The binder covers an acidic surface on a putative DNA ligase from Caudoviricetes: a loop carrying E13, the stretch from Y45 to L51, a helix bearing A64, Q68 and N72, and the tail from D76 to E78.

Target sequence: MSVTIVSVYLKTESGDGYLFTYDRVESVDEFVELVEKDLGDELAYVYSIDLNAMYTRTETYEYADALQKRINEMADDE

The starting binder is an antibody Fv: VH: EVQLVQSGAEVKKPGESLKISCKGSGYTSTRLIIGWVRQMPGKGLEWMGIILFDNSKTRYSPSFQGQVTISADKSITTAYLQWSSLKASDTAMYYCARVKYKDLVPFLDLWGQGTLVTVSS VL: DIVMTQTPLSSPVTLGQPASISCRSSQSLVNFFGNRLLSWLQQRPGQPPRLLIYEASTRASGVPDRFSGSGAGTDFTLKISRVEAEDVGVYYCMQTDDHPRTFGGGTKVEIK

Here is the predicted structure of the unmutated complex.
């Protein structure tokens, strides 16, 4: 069970800023999937993550780190 | 062995158009990001803008917005910098560079050899 | 735009002696993860720029260990522990924290 409000602000190289809010995020993997679904291919060009969540500082960095890893995977050219 | 090879030096008159190129070799990826940097004679470096090859989106430094056009042809891994009407103040060396990221840290690890553009009457 | 102020403008150095170059930014260059978004570039005479240091202190591939970067927040330093003839050129700091990217004015290192 998780009742969380996650607010993430993402800046991309194309100049757009994206603000997403998610409720009831149950896992790091779910968070990454939600962001990728909403941002699509632009996720590969994110250069700034600012995450605010109702988590401990450690948990907040775990979510941000998972998103960063997905961005790295998408940005790596092979 | 990855390289960025730029087109040769140009001598132009004010009002003429120009398109210079930056070709990548040794790549297979379409997620290339190329930035353009100007260096006026005897001066420092100035960021002009970038292009994302995957989707052809560009982002210009405000002082260059509307002054130049950045474009790409990803089928030949080539970025372009283009003027519709050159001015004498466009006389400079122009570099392209690859922007890479690791853990959201950008770095310009690969640079072209430069293209000297001279605009004079 | 983030203003990058670089000193000194010129650094004449005796071969084998150290050199130190300072770079100050108009705002902190740290991201959410604590990474420092500051790079150092070397431009030898007649050559394109070359990446020396990224993330303030990480040497790029092939860069000799006599080059080191340090600093945090708004104050950054590039050091060359023992200057060699091949180190002659202009050195630039570059912030990669925000767009547009901006450079310091450059520091010319030369042998006296």
């Amino acid at each position: 069970m998780s009742v969380t409000i996650v607010s993430v602000y993402l800046k991309t190289e194309s100049g757009d800023g994206y603000l997403f809010t998610y409720d009831r995020v149950e896992s790091v993997d779910e968070f990454v999937e939600l962001v990728e679904k909403d941002l699509g291919d632009e996720l590969a060009y994110v250069y700034s993550i600012d995450l605010n969540a109702m988590y401990t500082r450690t948990e907040t960095y775990e979510y941000a780190d998972a998103l960063q890893k997905r961005i790295n995977e998408m940005a790596d050219d092979e | 062995e990855v390289q960025l090879v730029q087109s040769g030096a140009e001598v132009k008159k004010p009002g003429e158009s120009l398109k210079i190129s930056c070709k990548g070799s040794g790549y297979t990826s379409t997620r290339l990001i190329i930035g353009w940097v100007r260096q006026m004679p005897g001066k420092g470096l100035e960021w002009m803008g970038i292009i994302l090859f995957d989707n052809s989106k560009t982002r210009y430094s405000p002082s260059f917005q509307g002054q130049v056009t950045i474009s790409a042809d990803k089928s030949i891994t080539t970025a372009y910098l283009q003027w519709s009407s050159l001015k004498a103040s466009d006389t400079a060396m122009y570099y392209c560079a690859r922007v890479k990221y690791k853990d959201l840290v950008p770095f310009l690890d690969l640079w072209g050899q430069g293209t000297l553009v001279t605009v004079s009457s | 735009d983030i203003v990058m102020t670089q000193t000194p403008l010129s650094s004449p150095v005796t071969l084998g002696q150290p050199a130190s170059i300072s770079c100050r930014s108009s705002q902190s260059l740290v991201n959410f993860f604590g990474n420092r978004l500051l790079s150092w570039l070397q431009q030898r005479p007649g050559q394109p720029p070359r990446l020396l240091i990224y993330e303030a202190s990480t040497r790029a591939s092939g860069v000799p260990d006599r080059f080191s970067g340090s600093g945090a927040g708004t104050d950054f330093t590039l050091k060359i522990s023992r200057v060699e003839a091949e180190d002659v050129g202009v050195y630039y700091c570059m912030q990669t924290d925000d767009h547009p990217r901006t450079f310091g004015g450059g520091t010319k290192v030369e042998i006296k």

Binder residues are always marked heavy or light, and unmarked residues belong to the target. Numbering runs sequentially along each chain. All structures and effects on binding come from computation, and none has been measured. Each mutant is made from and compared with the reference, the best design so far.

## Mutant 1

Q: Heavy L104 touches I49, Q68 and I71, and light F33 touches I49, A64 and Q68. What follows from heavy L to G at position 104 with light F to Y at position 33?

A: The pair is predicted to impair binding greatly. No reliable complex emerges, so contacts cannot show which edit is responsible.

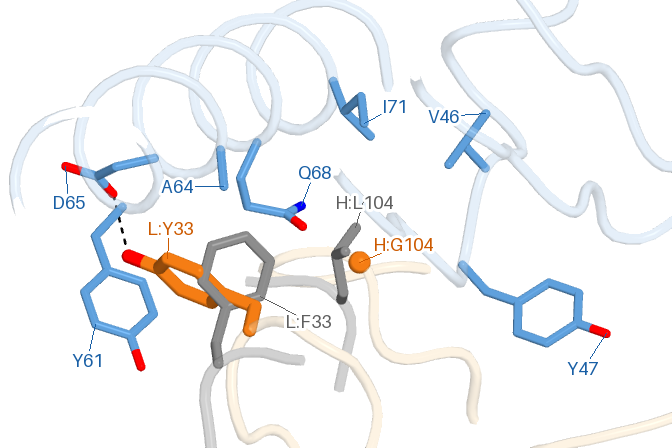
Light F to Y at position 33 and heavy L to G at position 104 near A64, Q68 and I71, with old side chains gray, new ones orange and target residues blue. Only one of the repeated predictions is pictured each time, with dashes for its possible hydrogen bonds; the discussion ignores those that don't recur across predictions.

## Mutant 2

Q: Heavy D54 hydrogen bonds to Y45, and light F33 lies against I49, A64 and Q68. What about heavy D to K at position 54 with light F to R at position 33?

A: This is a far poorer predicted binder, with no trustworthy placement. A charge may suit the largely nonpolar site of light F33 badly, though neither edit is isolated.

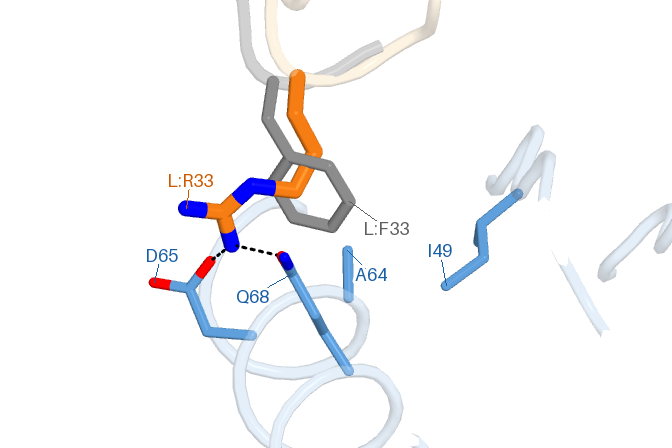
Light F to R at position 33, near I49, A64 and Q68.

## Mutant 3

Q: Light R101 forms a salt bridge with E13. How does light R to K at position 101 fare alongside light F to Y at position 33, beside I49?

A: It is far inferior by the score, and its position on the target is uncertain. Both edits are conservative, suggesting that at least one site is sensitive to more than charge or aromatic character.

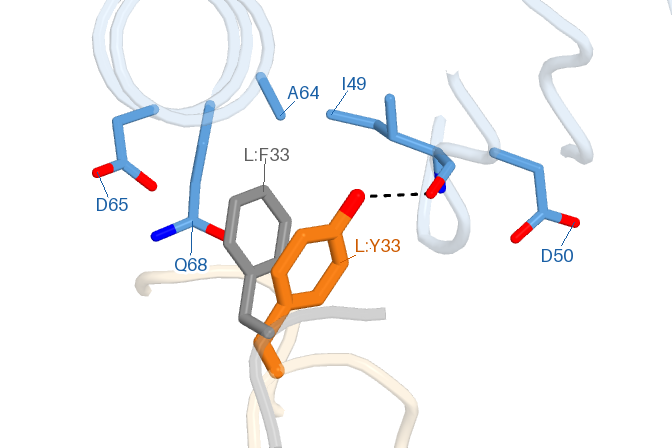
Light F to Y at position 33, near I49, A64 and Q68.

## Mutant 4

Q: Neither light V30 nor light N35 touches the target consistently. What comes of light V to E at position 30 and light N to Q at position 35?

A: Predicted binding is about unchanged, and the reference stays. Light Q35 grazes Q68 and light E30 makes no lasting contact, so both are probably peripheral.

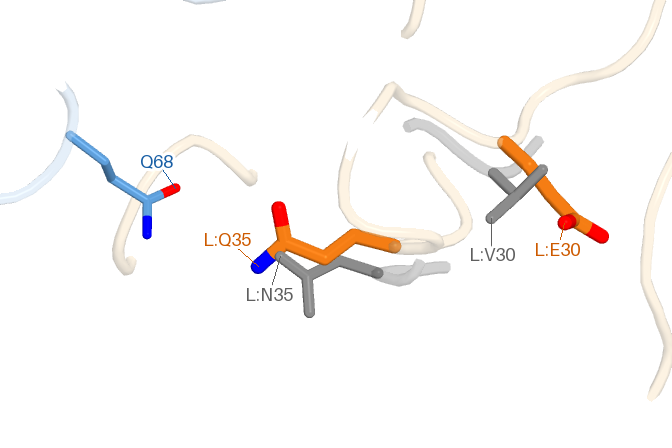
Light N to Q at position 35 and light V to E at position 30, with Q68.

## Mutant 5

Q: Heavy Y101 hydrogen bonds to E13 and touches Y47, while heavy P106 has no regular partner. What do heavy Y to R at position 101 and heavy P to Y at position 106 do?

A: Together they are predicted to improve binding, and both enter the reference. Heavy Y106 rests against E13 and Y47 and hydrogen bonds to the V46 backbone, while heavy R101 bonds to N72. The new tyrosine seems to take over from the old one, although heavy K57 loses its salt bridge with E42.

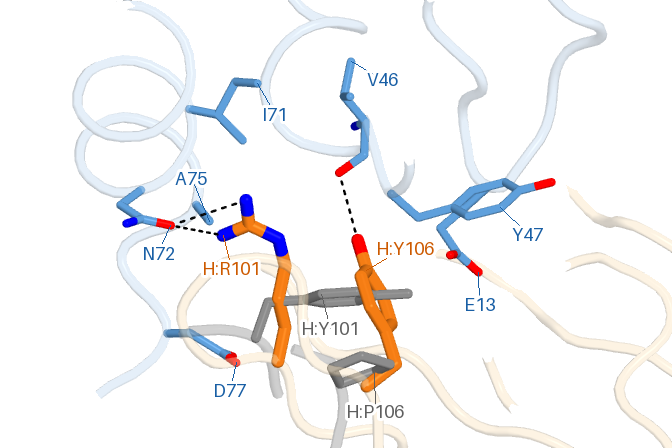
Heavy Y to R at position 101 and heavy P to Y at position 106, near E13, V46, Y47 and N72.

## Mutant 6

Q: Heavy S29 brushes D76 and D77, and light F32 sits against L51 and A64. What about heavy S to K at position 29 with light F to S at position 32?

A: The result is a poorer predicted binder. Heavy K29 gains a salt bridge with D76, but light S32 only skims I49. Losing the ring's nonpolar packing probably outweighs the new charge pair.

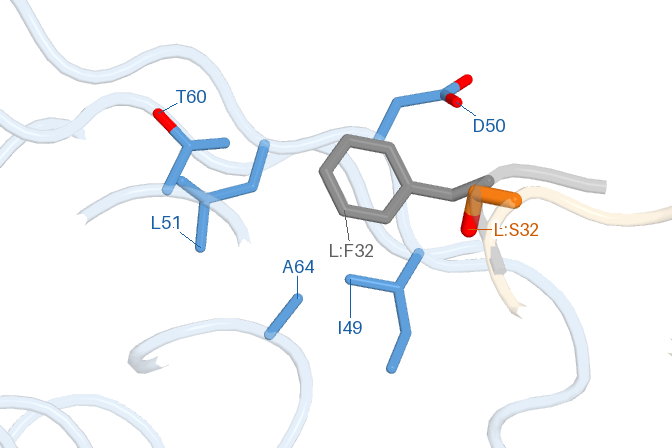
Light F to S at position 32, near I49, L51 and A64.

## Mutant 7

Q: Heavy S29 borders the acidic tail, and light R101 pairs with E13. What happens with heavy S to Y at position 29 and light R to W at position 101?

A: By the score this mutant is far inferior, and no dependable complex is modelled. Tryptophan cannot form the salt bridge, which is one possible cause.

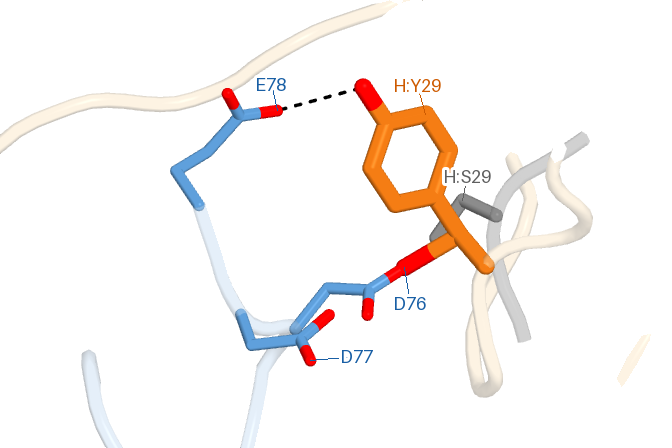
Heavy S to Y at position 29, near D76, D77 and E78.

## Mutant 8

Q: Heavy D54 bonds to Y45, while light D98 pairs with K11 and bonds to Y47. How do heavy D to E at position 54 and light D to I at position 98 fare?

A: The mutant is about level by the score and is not kept. Heavy E54 retains the Y45 hydrogen bond but nears the like-charged D41. Light I98 hardly reaches K11 or Y47, so those polar contacts appear dispensable here.

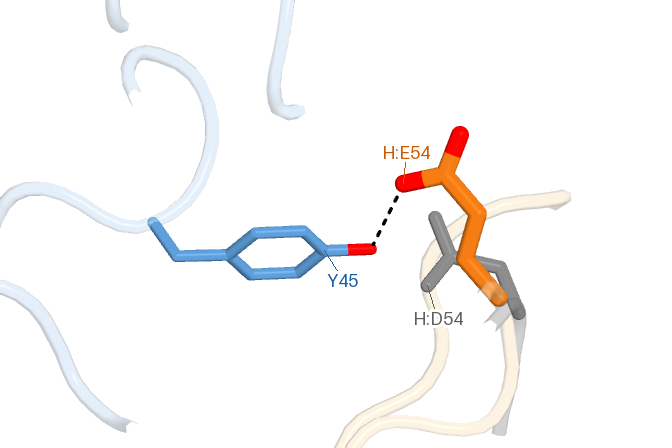
Heavy D to E at position 54, beside Y45.

## Mutant 9

Q: With heavy D54 bonded to Y45 and light F32 against L51 and A64, what follows from heavy D to V at position 54 and light F to Y at position 32?

A: These edits are predicted to impair binding severely. Heavy V54 touches Y45 without a hydrogen bond, and light Y32 meets I49, D50, L51, Y61 and A64. The missing bond or the burial of a hydroxyl may be costly, but the contacts do not explain so large a drop.

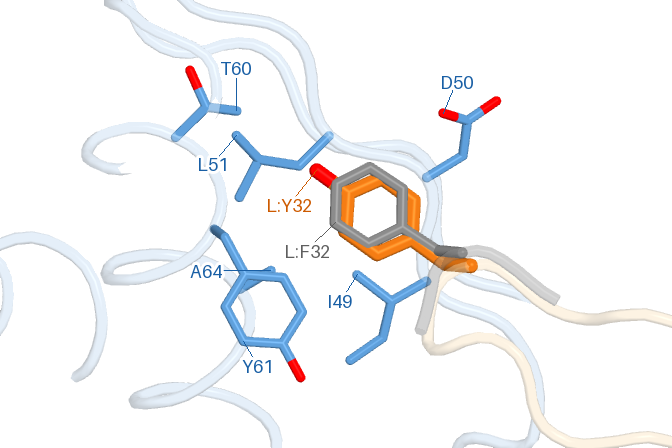
Light F to Y at position 32, near I49, L51 and Y61.

## Mutant 10

Q: Heavy R31 lies along A44, Y45, M74 and A75 and bonds to the M74 backbone, while light D98 engages K11 and Y47. What about heavy R to G at position 31 with light D to I at position 98?

A: This mutant is inferior by the score. Both new residues make only glancing contact. Since the light edit is tolerated in mutant 8, removing the arginine side chain is the likelier cause.

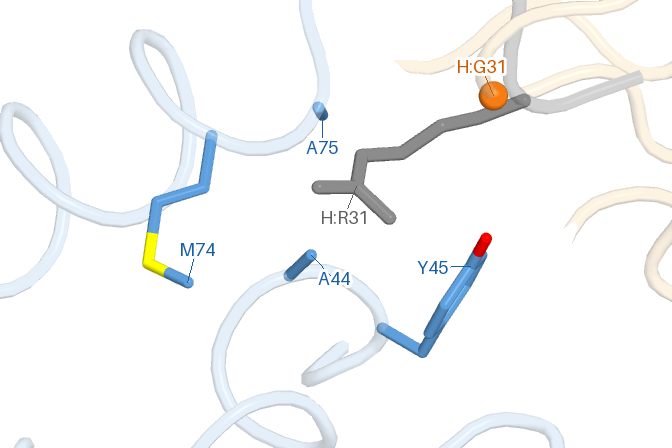
Heavy R to G at position 31, near A44, Y45, M74 and A75.

## Mutant 11

Q: Heavy R31 bonds to the M74 backbone, and light H99 bonds to E13 and touches Y47. What do heavy R to Q at position 31 and light H to Y at position 99 give?

A: They give a poorer predicted binder. Both new residues keep those contacts, but heavy Q31 covers less surface, and heavy R59 loses its hydrogen bonds to the backbone of T12, E13 and G15. A looser hold on that loop may be responsible.

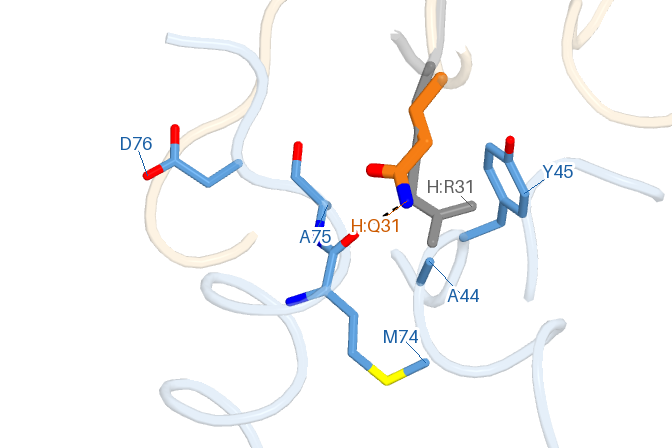
Heavy R to Q at position 31, near M74, A75 and D76.

## Mutant 12

Q: Heavy D103 hydrogen bonds to N72. What if heavy D to S at position 103 accompanies heavy R to Q at position 31, beside M74?

A: Predicted binding holds about steady, and neither edit is kept. Heavy S103 still bonds to N72, and heavy Q31 bonds to the backbone of M74 and D76. Preserved hydrogen bonds may explain the tolerance, and the glutamine alone seems insufficient to explain mutant 11.

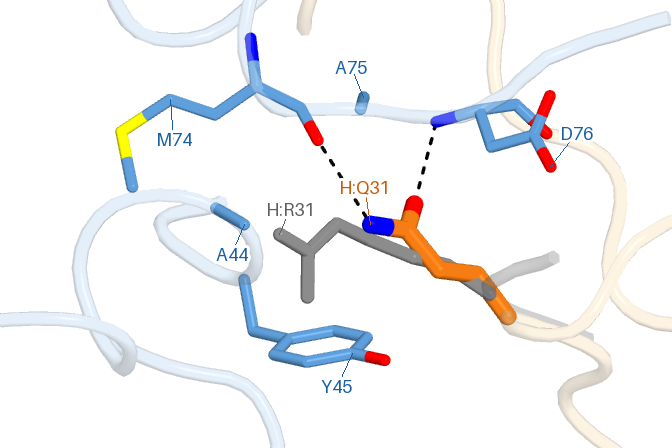
Heavy R to Q at position 31, with A44, M74 and D76.

## Mutant 13

Q: Heavy L52 touches E13 and Y45, and heavy R101 bonds to N72. How do heavy L to F at position 52 and heavy R to L at position 101 fare?

A: They are predicted to impair binding. Heavy F52 keeps the same partners, while heavy L101 trades the N72 bond for contact with Y47. Heavy R31 also loses packing against A44, Y45 and M74. Either loss could contribute.

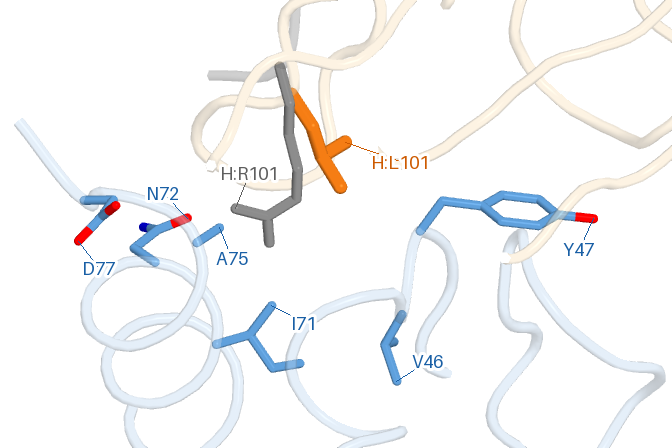
Heavy R to L at position 101, near Y47, N72 and D77.

## Mutant 14

Q: Heavy K100 grazes E78, and heavy L104 touches Y47, I49 and Q68. What comes of heavy K to R at position 100 with heavy L to N at position 104?

A: The mutant is superior by the score and becomes the reference. Heavy R100 just reaches D77, heavy N104 touches only Q68, and heavy R101 gains contact with Y45. These contacts do not clearly explain the gain, but the leucine appears unnecessary, which casts suspicion on the light edit in mutant 1.

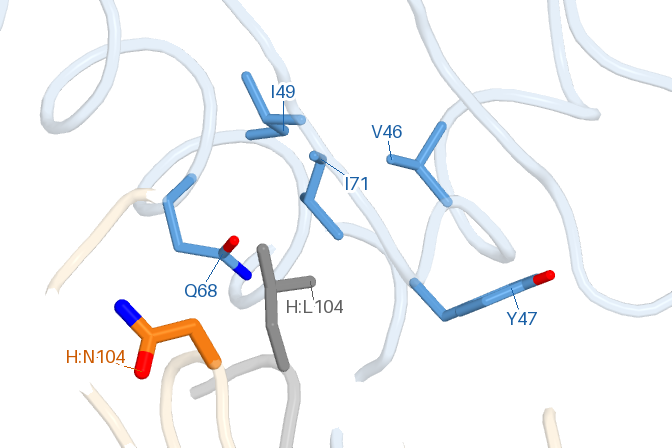
Heavy L to N at position 104, near Y47, I49 and Q68.

## Mutant 15

Q: Light D98 and light R101 form salt bridges with K11 and E13, respectively. What about light D to F at position 98 with light R to N at position 101?

A: A far poorer predicted binder results, with no convincing arrangement on the target. Because mutant 8 tolerates losing the K11 bridge, the arginine edit is the stronger suspect.

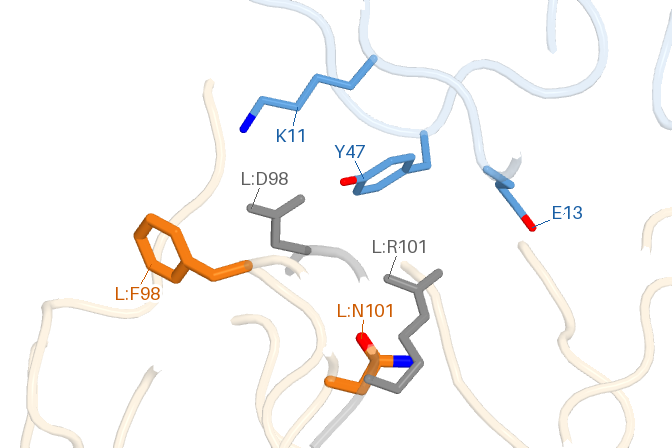
Light D to F at position 98 and light R to N at position 101, near K11, E13 and Y47.

## Mutant 16

Q: Heavy V99 has no consistent contact, and light H99 bonds to E13 and touches Y47. What follows from heavy V to R at position 99 and light H to Y at position 99?

A: This is a better predicted binder, and both edits are kept. Heavy R99 forms a salt bridge with E13, while light Y99 bonds to E13 and rests against it and Y47. The new charge pair is a plausible reason, as the tyrosine also appears in the inferior mutant 11, but neither edit is tested alone.

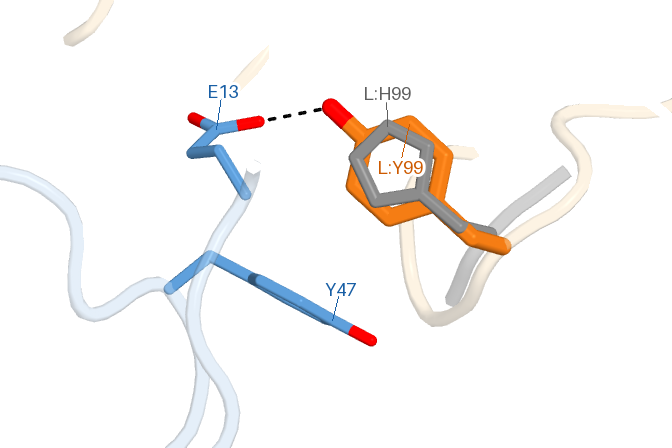
Light H to Y at position 99, beside E13 and Y47.

## The final design

Mutant 16 is the best overall and a far better predicted binder than the start, with a moderately confident modelled interface. It carries heavy R99, R100, R101, N104 and Y106, plus light Y99.

Final sequence: VH: EVQLVQSGAEVKKPGESLKISCKGSGYTSTRLIIGWVRQMPGKGLEWMGIILFDNSKTRYSPSFQGQVTISADKSITTAYLQWSSLKASDTAMYYCARRRRKDNVYFLDLWGQGTLVTVSS VL: DIVMTQTPLSSPVTLGQPASISCRSSQSLVNFFGNRLLSWLQQRPGQPPRLLIYEASTRASGVPDRFSGSGAGTDFTLKISRVEAEDVGVYYCMQTDDYPRTFGGGTKVEIK

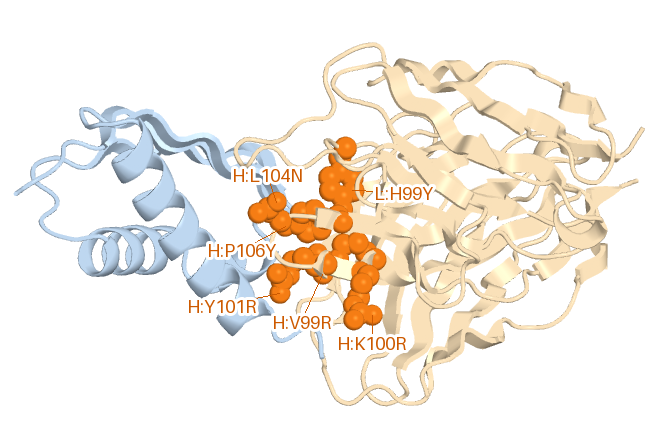
The whole final complex, with the target pale blue, the binder pale orange and side chains that differ from the start as orange spheres.

## What this target wants

The predictions favor positive charge and hydrogen bond donors facing the target's acids and exposed backbone. Heavy R99 and light Y99 meet E13, heavy R59 holds the surrounding loop, and heavy R101 reaches N72 and D77. They also favor a long polar side chain at heavy 31 for the M74 backbone, an acid at heavy 54 for Y45, and a hydrogen bonding partner at heavy 103 for N72.

Aromatic rings supply much of the modelled packing: tyrosine at heavy 106 against Y47, and phenylalanines at light 32 and 33 against I49 and A64. The predictions argue against replacing either phenylalanine or light R101, even conservatively, and against glycine at heavy 31. Every mutant pairs two edits, so these preferences for single positions remain inferences.